Engineer: The target is the protein TusC, with this sequence: MKRIAFVFSTVPHGTAAGREGLDALLATSALTDELAVFFIADGVFQLLPGQKPDAVLARDYIATFKLLDLYDIEQCWVCAASLRERGLDPQTPFVVEATPLEADALRRELANYDVILRF

The starting binder is a nanobody, numbered sequentially rather than by an antibody scheme: QVQLQESGGGLVQAGGSLRLSCAASERISDFAAMGWFRQGPGKEREFAAAIRGSGSRTYYADSVKGRFTISRDNDKNTVYLQMNSLKPDDTAVYYCAAREYYYWGNNFPPSYFDYWGQGTQVTVSS

Structure prediction before any mutation:
């Protein structure tokens, strides 16, 4: 069984990439539990409440991320350096639970996966 | 509109037990977490215990660890606080609270909680 990492690295606005990544993640979670989600670089903004990708209402986008909890997707990581570089502190609210990792731990965690899908 | 209703408070002798309940008007899984705060006479409201809306992770203030147990029943939309080995210092109004978001700092100040019950009085006599 291949292990699949879903890496969100772009802002939620201006493209359908975040929505397509989330849809692919949820569809894949129905077939396997050997998956993880990573938020890096500008992708950390996808964790914030009130994000409004162009024509999509923020509530719909947030509701879709909350489905990760219902599907028991527990391997959800966020780059701590990316958060600090963007001025996001520990009091920042997230729409999903994501565990911050420093750069070396993040690279080690990514190395556990056979397939890397980027969004 | 989210509503939280506490029950189960009352008068109990030191060393005794009580179980508090908090019924929610929405599914518990719709919240990132639910929990209990308490406010003793002349004190600030302080964190006691919390549980994630989904999954099984729980959190406790040091003052209650080992004595209090938080749990939930998703079918009844209810969170429970089992309080054992009660002490007079546990006398307080106990508030149920819920929050919509996660916080990566992993702490529980009252300002992170969006919805609150009206409170239930727990009195522990010596």
């Amino acid at each position: 069984m291949k292990r699949i990492a879903f890496v969100f690295s772009t802002v939620p606005h201006g493209t359908a990439a975040g929505r397509e990544g989330l849809d692919a993640l949820l569809a894949t979670s129905a077939l396997t539990d050997e998956l993880a989600v990573f938020f890096i670089a500008d992708g950390v903004f996808q964790l914030l409440p009130g994000q409004k990708p162009d024509a999509v209402l923020a509530r719909d986008y947030i509701a879709t991320f909350k489905l990760l909890d219902l599907y028991d997707i527990e391997q959800c990581w966020v780059c701590a350096a990316s958060l600090r570089e963007r001025g996001l502190d520990p009091q920042t609210p997230f729409v999903v639970e994501a565990t911050p990792l420093e750069a070396d731990a993040l690279r080690r965690e990514l190395a556990n996966y056979d397939v890397i899908l980027r969004f | 509109q989210v509503q939280l209703q506490e029950s189960g408070g009352g008068l109990v002798q030191a060393g005794g037990s009580l179980r508090l309940s908090c019924a929610a008007s929405e599914r518990i899984s719709d919240f990132a977490a639910m929990g209990w705060f308490r406010q003793g006479p002349g004190k600030e409201r302080e964190f006691a215990a919390a549980i994630r809306g989904s999954g099984s992770r729980t959190y406790y203030a040091d003052s209650v660890k080992g004595r209090f147990t938080i749990s939930r029943d998703n079918d009844k939309n209810t969170v429970y606080l089992q309080m054992n080995s009660l002490k007079p210092d546990d006398t307080a109004v106990y508030y149920c609270a819920a929050r919509e978001y996660y916080y990566w700092g992993n702490n529980f100040p009252p300002s992170y909680f969006d919805y609150w019950g009206q409170g239930t009085q727990v009195t522990v006599s010596s």

Where does it sit?

Analyst: Mainly against the target's loop from D89 to E97, with the helix carrying K66 and D69 nearby. The binder's CDR3 lays Y101, Y102, Y103 and W104 along that loop, while R52 in CDR2 forms a salt bridge with target E97. All structures and binding effects here come from computation, not experiment.

Engineer: Binder Y102 hydrogen-bonds to target D69, pairs its backbone with F94 and packs against F94 through E97. What does Y102->R do?

Analyst: It is expected to hurt, and the binder has no reliable placement. Arginine could in principle pair with the nearby acids, but probably cannot replace a ring lying against V95 and V96.

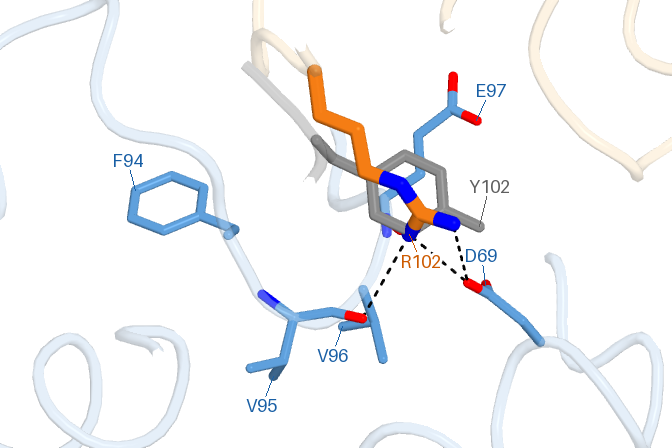
Y102->R beside target D69 and F94 through E97, with the old side chain gray, the new one orange and the target blue. These views use one predicted model apiece and draw its polar contacts as dashes; a bond that most other predictions lack is treated as absent in the text.

Engineer: And Y102->G, removing that same side chain altogether?

Analyst: Predicted affinity decreases, again without a dependable pose. Glycine keeps the backbone groups that pair with F94, so that pairing alone seems insufficient.

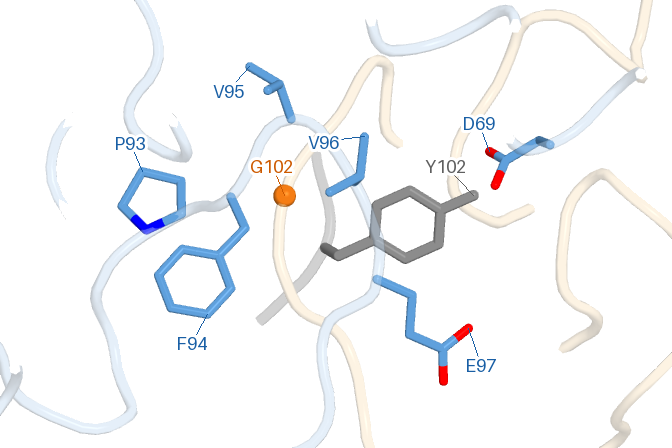
Y102->G laid onto the earlier pose, near target D69 and P93 through E97.

Engineer: In CDR2, S54 only grazes target D69. How does S54->A fare?

Analyst: The modelled interaction gets stronger, making this the best design so far. A54 rests against target L70, and binder S56 gains hydrogen bonds to D72, though R52 stops packing on E97 and Y112 on Q91. A methyl group plausibly suits leucine better than a hydroxyl does.

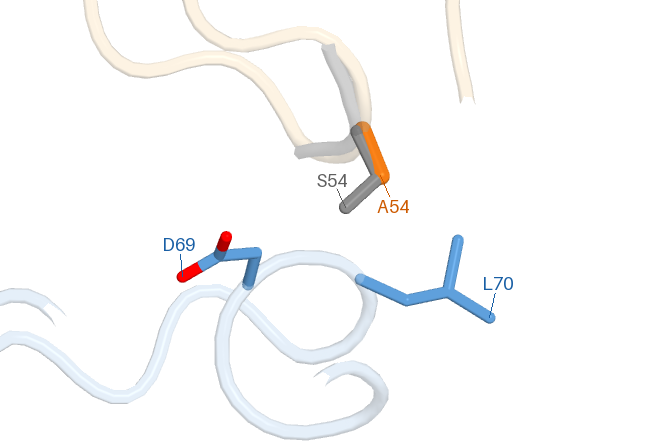
S54->A near target D69 and L70, with the old binder laid onto the new pose.

Engineer: With S56 now bonded to target D72, and Y102 still against D69 and the loop, what about S56->R with Y102->K?

Analyst: The pair is expected to reduce affinity sharply, and no trustworthy pose emerges. Losing the tyrosine is a likely cause, given the earlier designs, but R56's share is unknown.

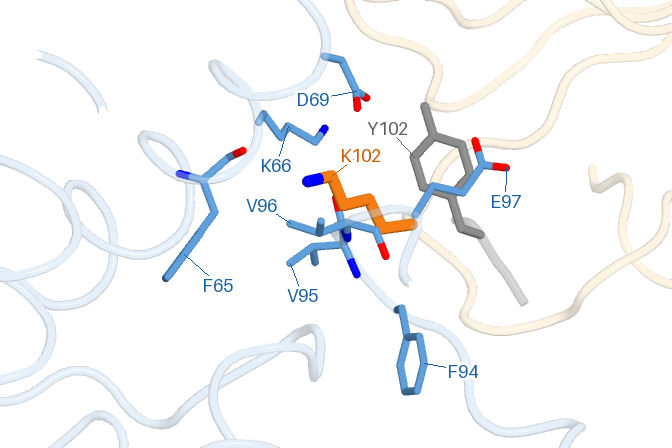
Y102->K laid onto the earlier pose, near target K66, D69 and F94 through E97.

Engineer: Binder Y112 now just brushes target P90. What follows from Y112->M?

Analyst: Predicted affinity decreases. Methionine packs against Q91 and R52 regains its packing on E97, but S56 loses its bonds to D72. The gain at CDR3 may come at the cost of CDR2's seating.

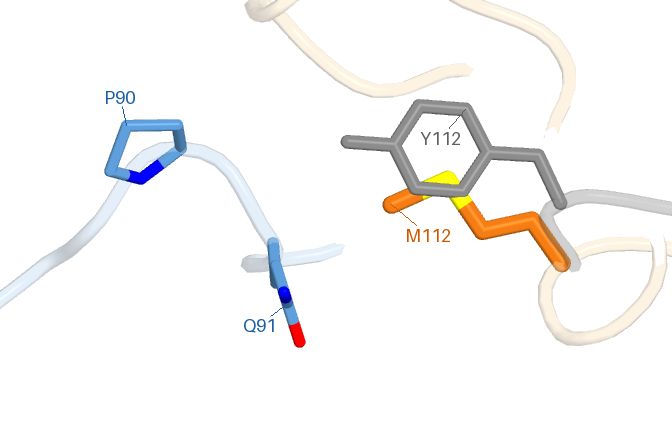
Y112->M beside target P90 and Q91.

Engineer: A54 sits against target L70, and Y103 covers Q91, T92 and P93. Suppose we combine A54->F and Y103->T?

Analyst: The modelled interaction gets much weaker, with no settled binding position. Phenylalanine may crowd the helix, or threonine may be too short to cover the loop; this design cannot separate the two.

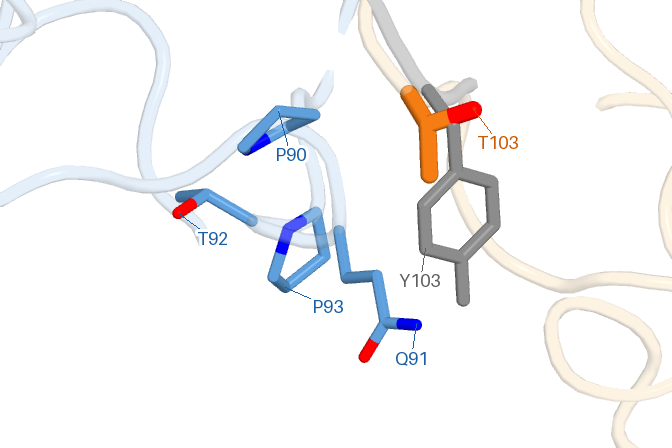
Y103->T beside target P90 through P93.

Engineer: W104 packs among target L83, L88, D89, P90, F94 and P100, while N107 has no lasting contact. What about W104->Q with N107->R?

Analyst: Together they are expected to enhance affinity, and both carry forward. Q104 still meets L83, P90 and F94, and hydrogen-bonds to the backbone of L88 and D89. R107 makes no steady contact, while binder R57 loses a salt bridge to E97 and Y101 loses V95. Glutamine's amide may suit the pocket's polar rim, but neither mutation is isolated.

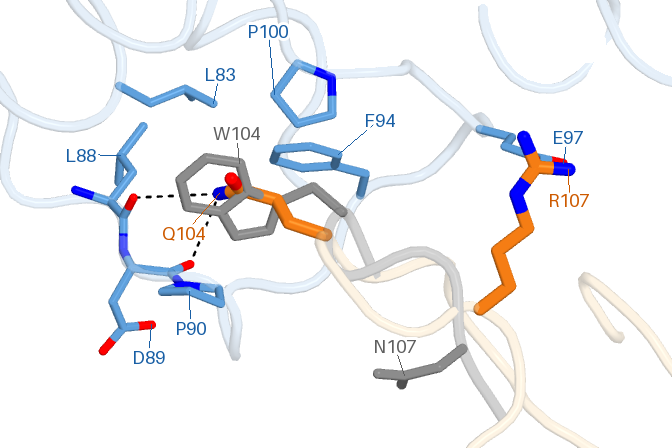
W104->Q and N107->R with target L83, L88, D89, P90, F94, E97 and P100.

Engineer: A54 still touches target L70, and Y112 skims P90 and Q91. How do A54->S and Y112->H do together?

Analyst: Predicted affinity is essentially unchanged, so neither is kept. H112 hydrogen-bonds to Q91, but S54 leaves L70, S56 lets go of D72 and R52 stops packing on D69. The gain and losses may cancel.

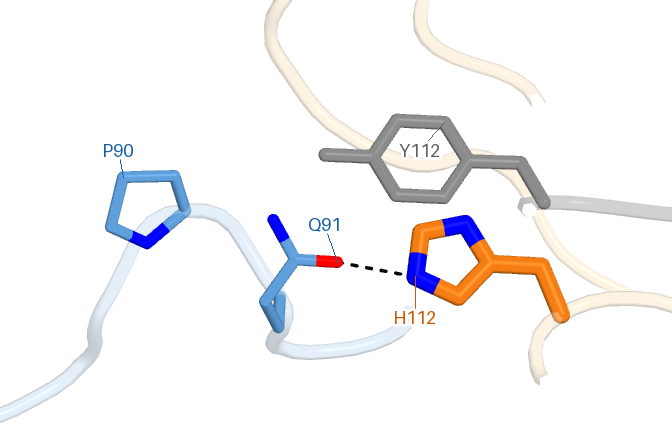
Y112->H beside target P90 and Q91.

Engineer: Binder G55 lies lightly against target D69, L70 and D72. What happens with G55->R?

Analyst: That is expected to hurt. R55 forms a salt bridge with E74, and CDR3 picks up contacts with V95 and Q91, but R52 loses its bridge to D69 and A54 leaves L70. Reaching the new acid seems to pull CDR2 off the helix.

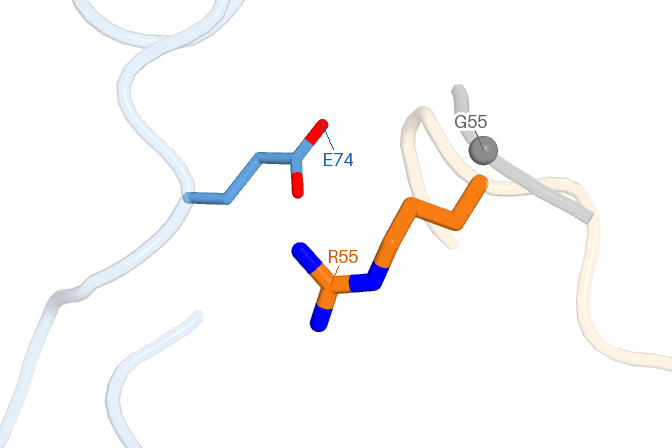
G55->R near target E74, with the old binder laid onto the new pose.

Engineer: Y103 covers target Q91 through P93, and Q104 occupies the pocket by L83, P90 and F94. What of Y103->R with Q104->W?

Analyst: Predicted affinity decreases steeply, and the binder cannot be placed with confidence. Tryptophan was accommodated at 104 earlier, so suspicion falls on losing the ring at 103, though that is untested alone.

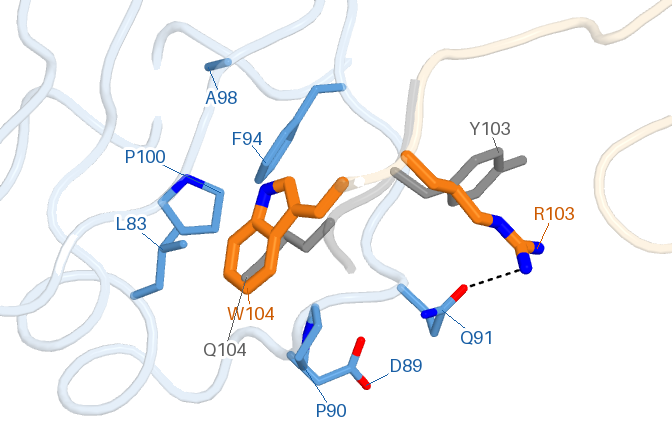
Q104->W and Y103->R near target L83, D89, P90, Q91, F94 and P100.

Engineer: Y102 still links target D69 with F94 through E97. How does Y102->N compare?

Analyst: It is expected to reduce affinity greatly, leaving no credible pose. Asparagine can hydrogen-bond but is short. Every replacement tried here lacks a large ring with a polar tip, which is probably what spans helix and loop.

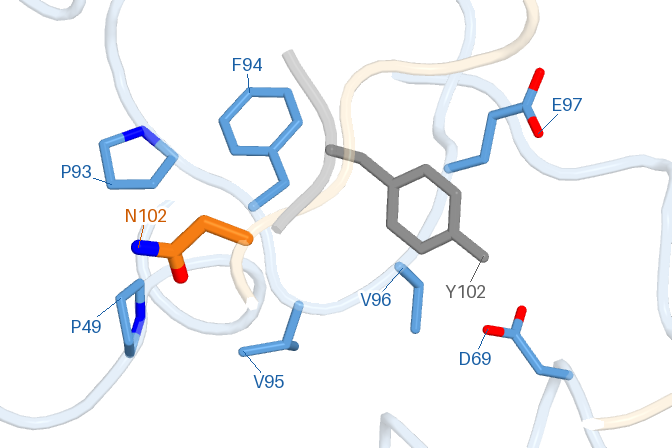
Y102->N laid onto the earlier pose, near target D69 and P93 through E97.

Engineer: S56 hydrogen-bonds to target D72, and P109 has no regular partner. What do S56->T and P109->D give?

Analyst: The modelled interaction gets stronger, and this becomes the best design so far. T56 keeps the bonds and adds packing on D72. Binder R57 also engages D72 and Q104 reaches P100, while D109 stays unpartnered. Hydrogen bonds are lost from binder D30 to K66, Y59 to E97 and Q104 to L88. Threonine's extra methyl may tighten the fit, although D109 could contribute indirectly.

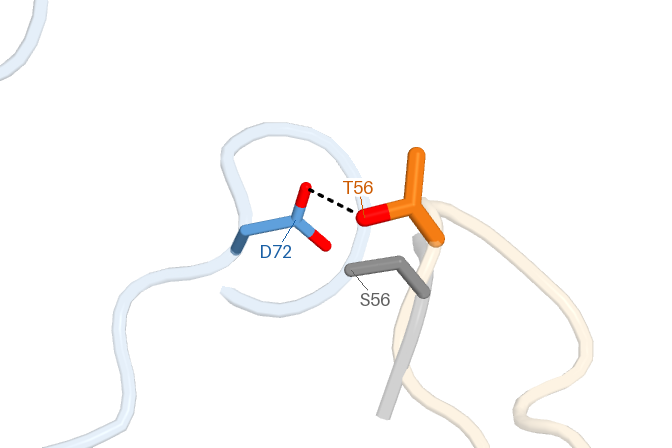
S56->T beside target D72.

Engineer: Y101 packs against target P49, P93 and F94. What is the prediction for Y101->E?

Analyst: It is expected to hurt badly, and no convincing pose remains. That patch is nonpolar, so it likely wants a broad ring, and a carboxylate finds no compensating charge among those residues.

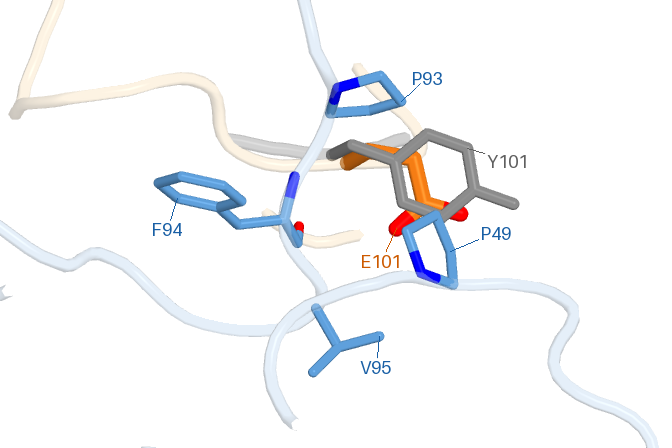
Y101->E near target P49, P93, F94 and V95.

Engineer: Binder R52 forms salt bridges with target D69 and E97. And if we make R52->N?

Analyst: Predicted affinity decreases greatly. N52 holds no steady contact, and T56 and R57 lose their hydrogen bonds to D72; Y112 gains contact with Q91. Arginine's length and charge probably anchor CDR2 between the acids.

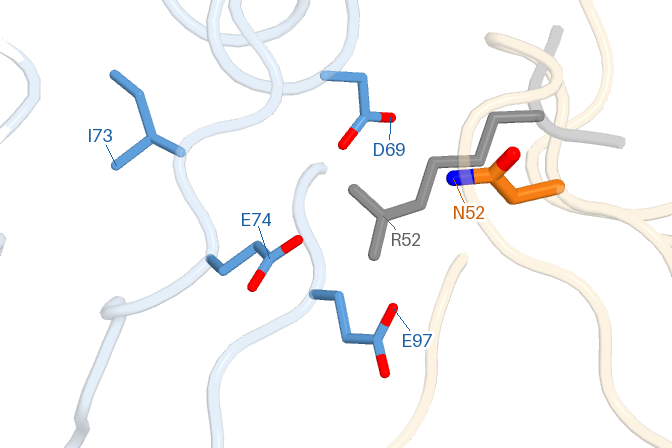
R52->N near target D69, I73, E74 and E97.

Engineer: R99 in CDR3 has no consistent contact with the target. What does R99->L do?

Analyst: It is expected to help, and it joins the best design so far. L99 has no steady contact either, but Y101 regains target V95. Leucine might alter how CDR3 is supported, though the contacts do not really explain the gain.

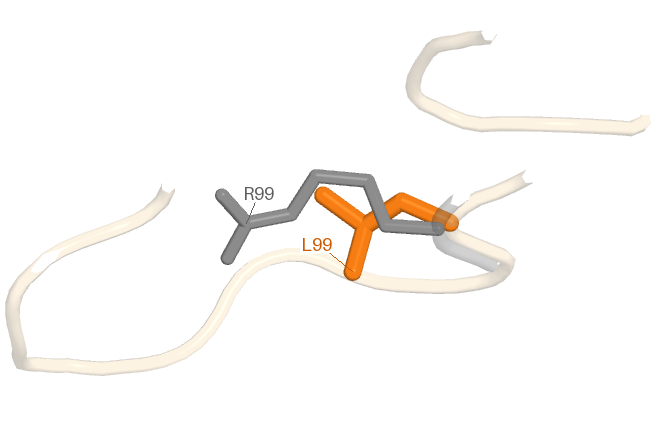
R99->L, with no target residue close enough to draw.

Engineer: In CDR1, I28 makes no stable contact and S29 grazes target K66. What about I28->T with S29->L?

Analyst: The modelled interaction gets weaker. T28 remains unengaged and L29 also just grazes K66, so the contacts offer no explanation.

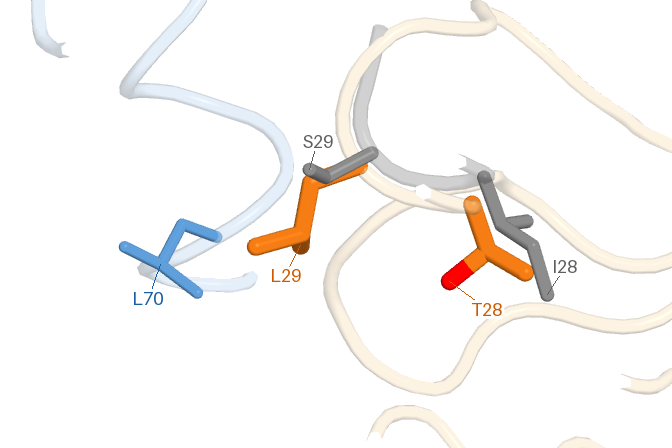
I28->T and S29->L, shown with target L70.

Engineer: Y101 lies against target P49 and P93 through V95, and R107 by now has a salt bridge with E97. How do Y101->G and R107->Q fare?

Analyst: They are expected to reduce affinity substantially. G101 scarcely reaches P93 and F94, and Q107 offers E97 only a hydrogen bond. Y102 also stops packing on D69, and Y103 on T92. The missing ring and the missing charge could both matter.

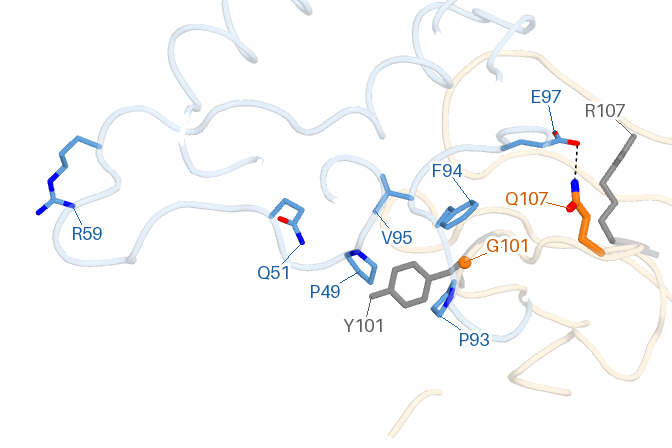
Y101->G and R107->Q near target P49, P93, F94, V95 and E97.

Engineer: Binder N106 has no persistent target contact. What comes of N106->T?

Analyst: Predicted affinity stays about level, so the mutation is not retained. T106 is likewise unengaged, and Q104 loses its packing on P100 at no evident cost.

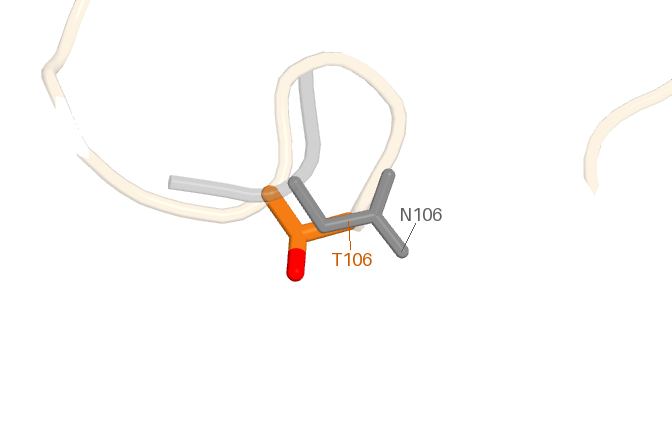
N106->T, with no target residue close enough to draw.

Engineer: Which design is best overall?

Analyst: The one carrying S54->A, S56->T, R99->L, W104->Q, N107->R and P109->D. Its predicted affinity is far higher than the start's, though confidence in the modelled interface is moderate. Its sequence is: QVQLQESGGGLVQAGGSLRLSCAASERISDFAAMGWFRQGPGKEREFAAAIRGAGTRTYYADSVKGRFTISRDNDKNTVYLQMNSLKPDDTAVYYCAALEYYYQGNRFDPSYFDYWGQGTQVTVSS

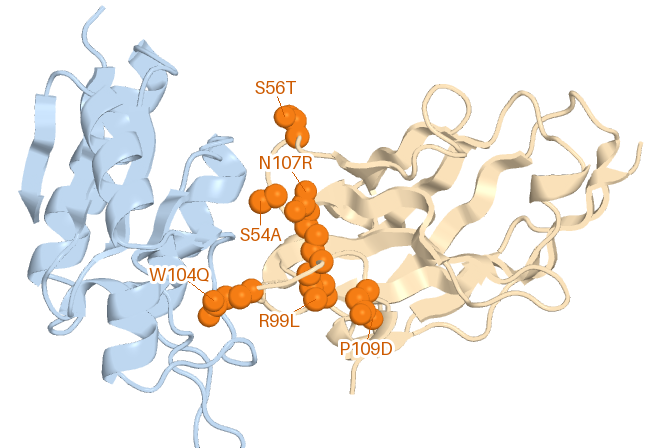
The final complex, with the target pale blue, the binder pale orange and the changed side chains as orange spheres.

Engineer: So what does this target want from a binder?

Analyst: The predictions favor aromatic cover for its loop: binder Y101 on P49 and P93 through V95, Y102 linking D69 to F94 through E97, and Y103 over Q91 through P93. Glutamine suits position 104, beside target P90, F94 and P100, at least when accompanied by R107.

They also favor long, positive side chains at the target's acids, with R52 between D69 and E97, R107 at E97 and R57 at E74. Small residues fit the CDR2 turn, with alanine at 54 against L70 and threonine at 56 bonding to D72. Leucine is preferred over arginine at 99, apparently indirectly.

They argue against replacing the tyrosines at 101 to 103 with small or charged residues, against shortening and neutralizing R52, and against mutations like G55->R or Y112->M, which add a contact at the edge while loosening CDR2's hold.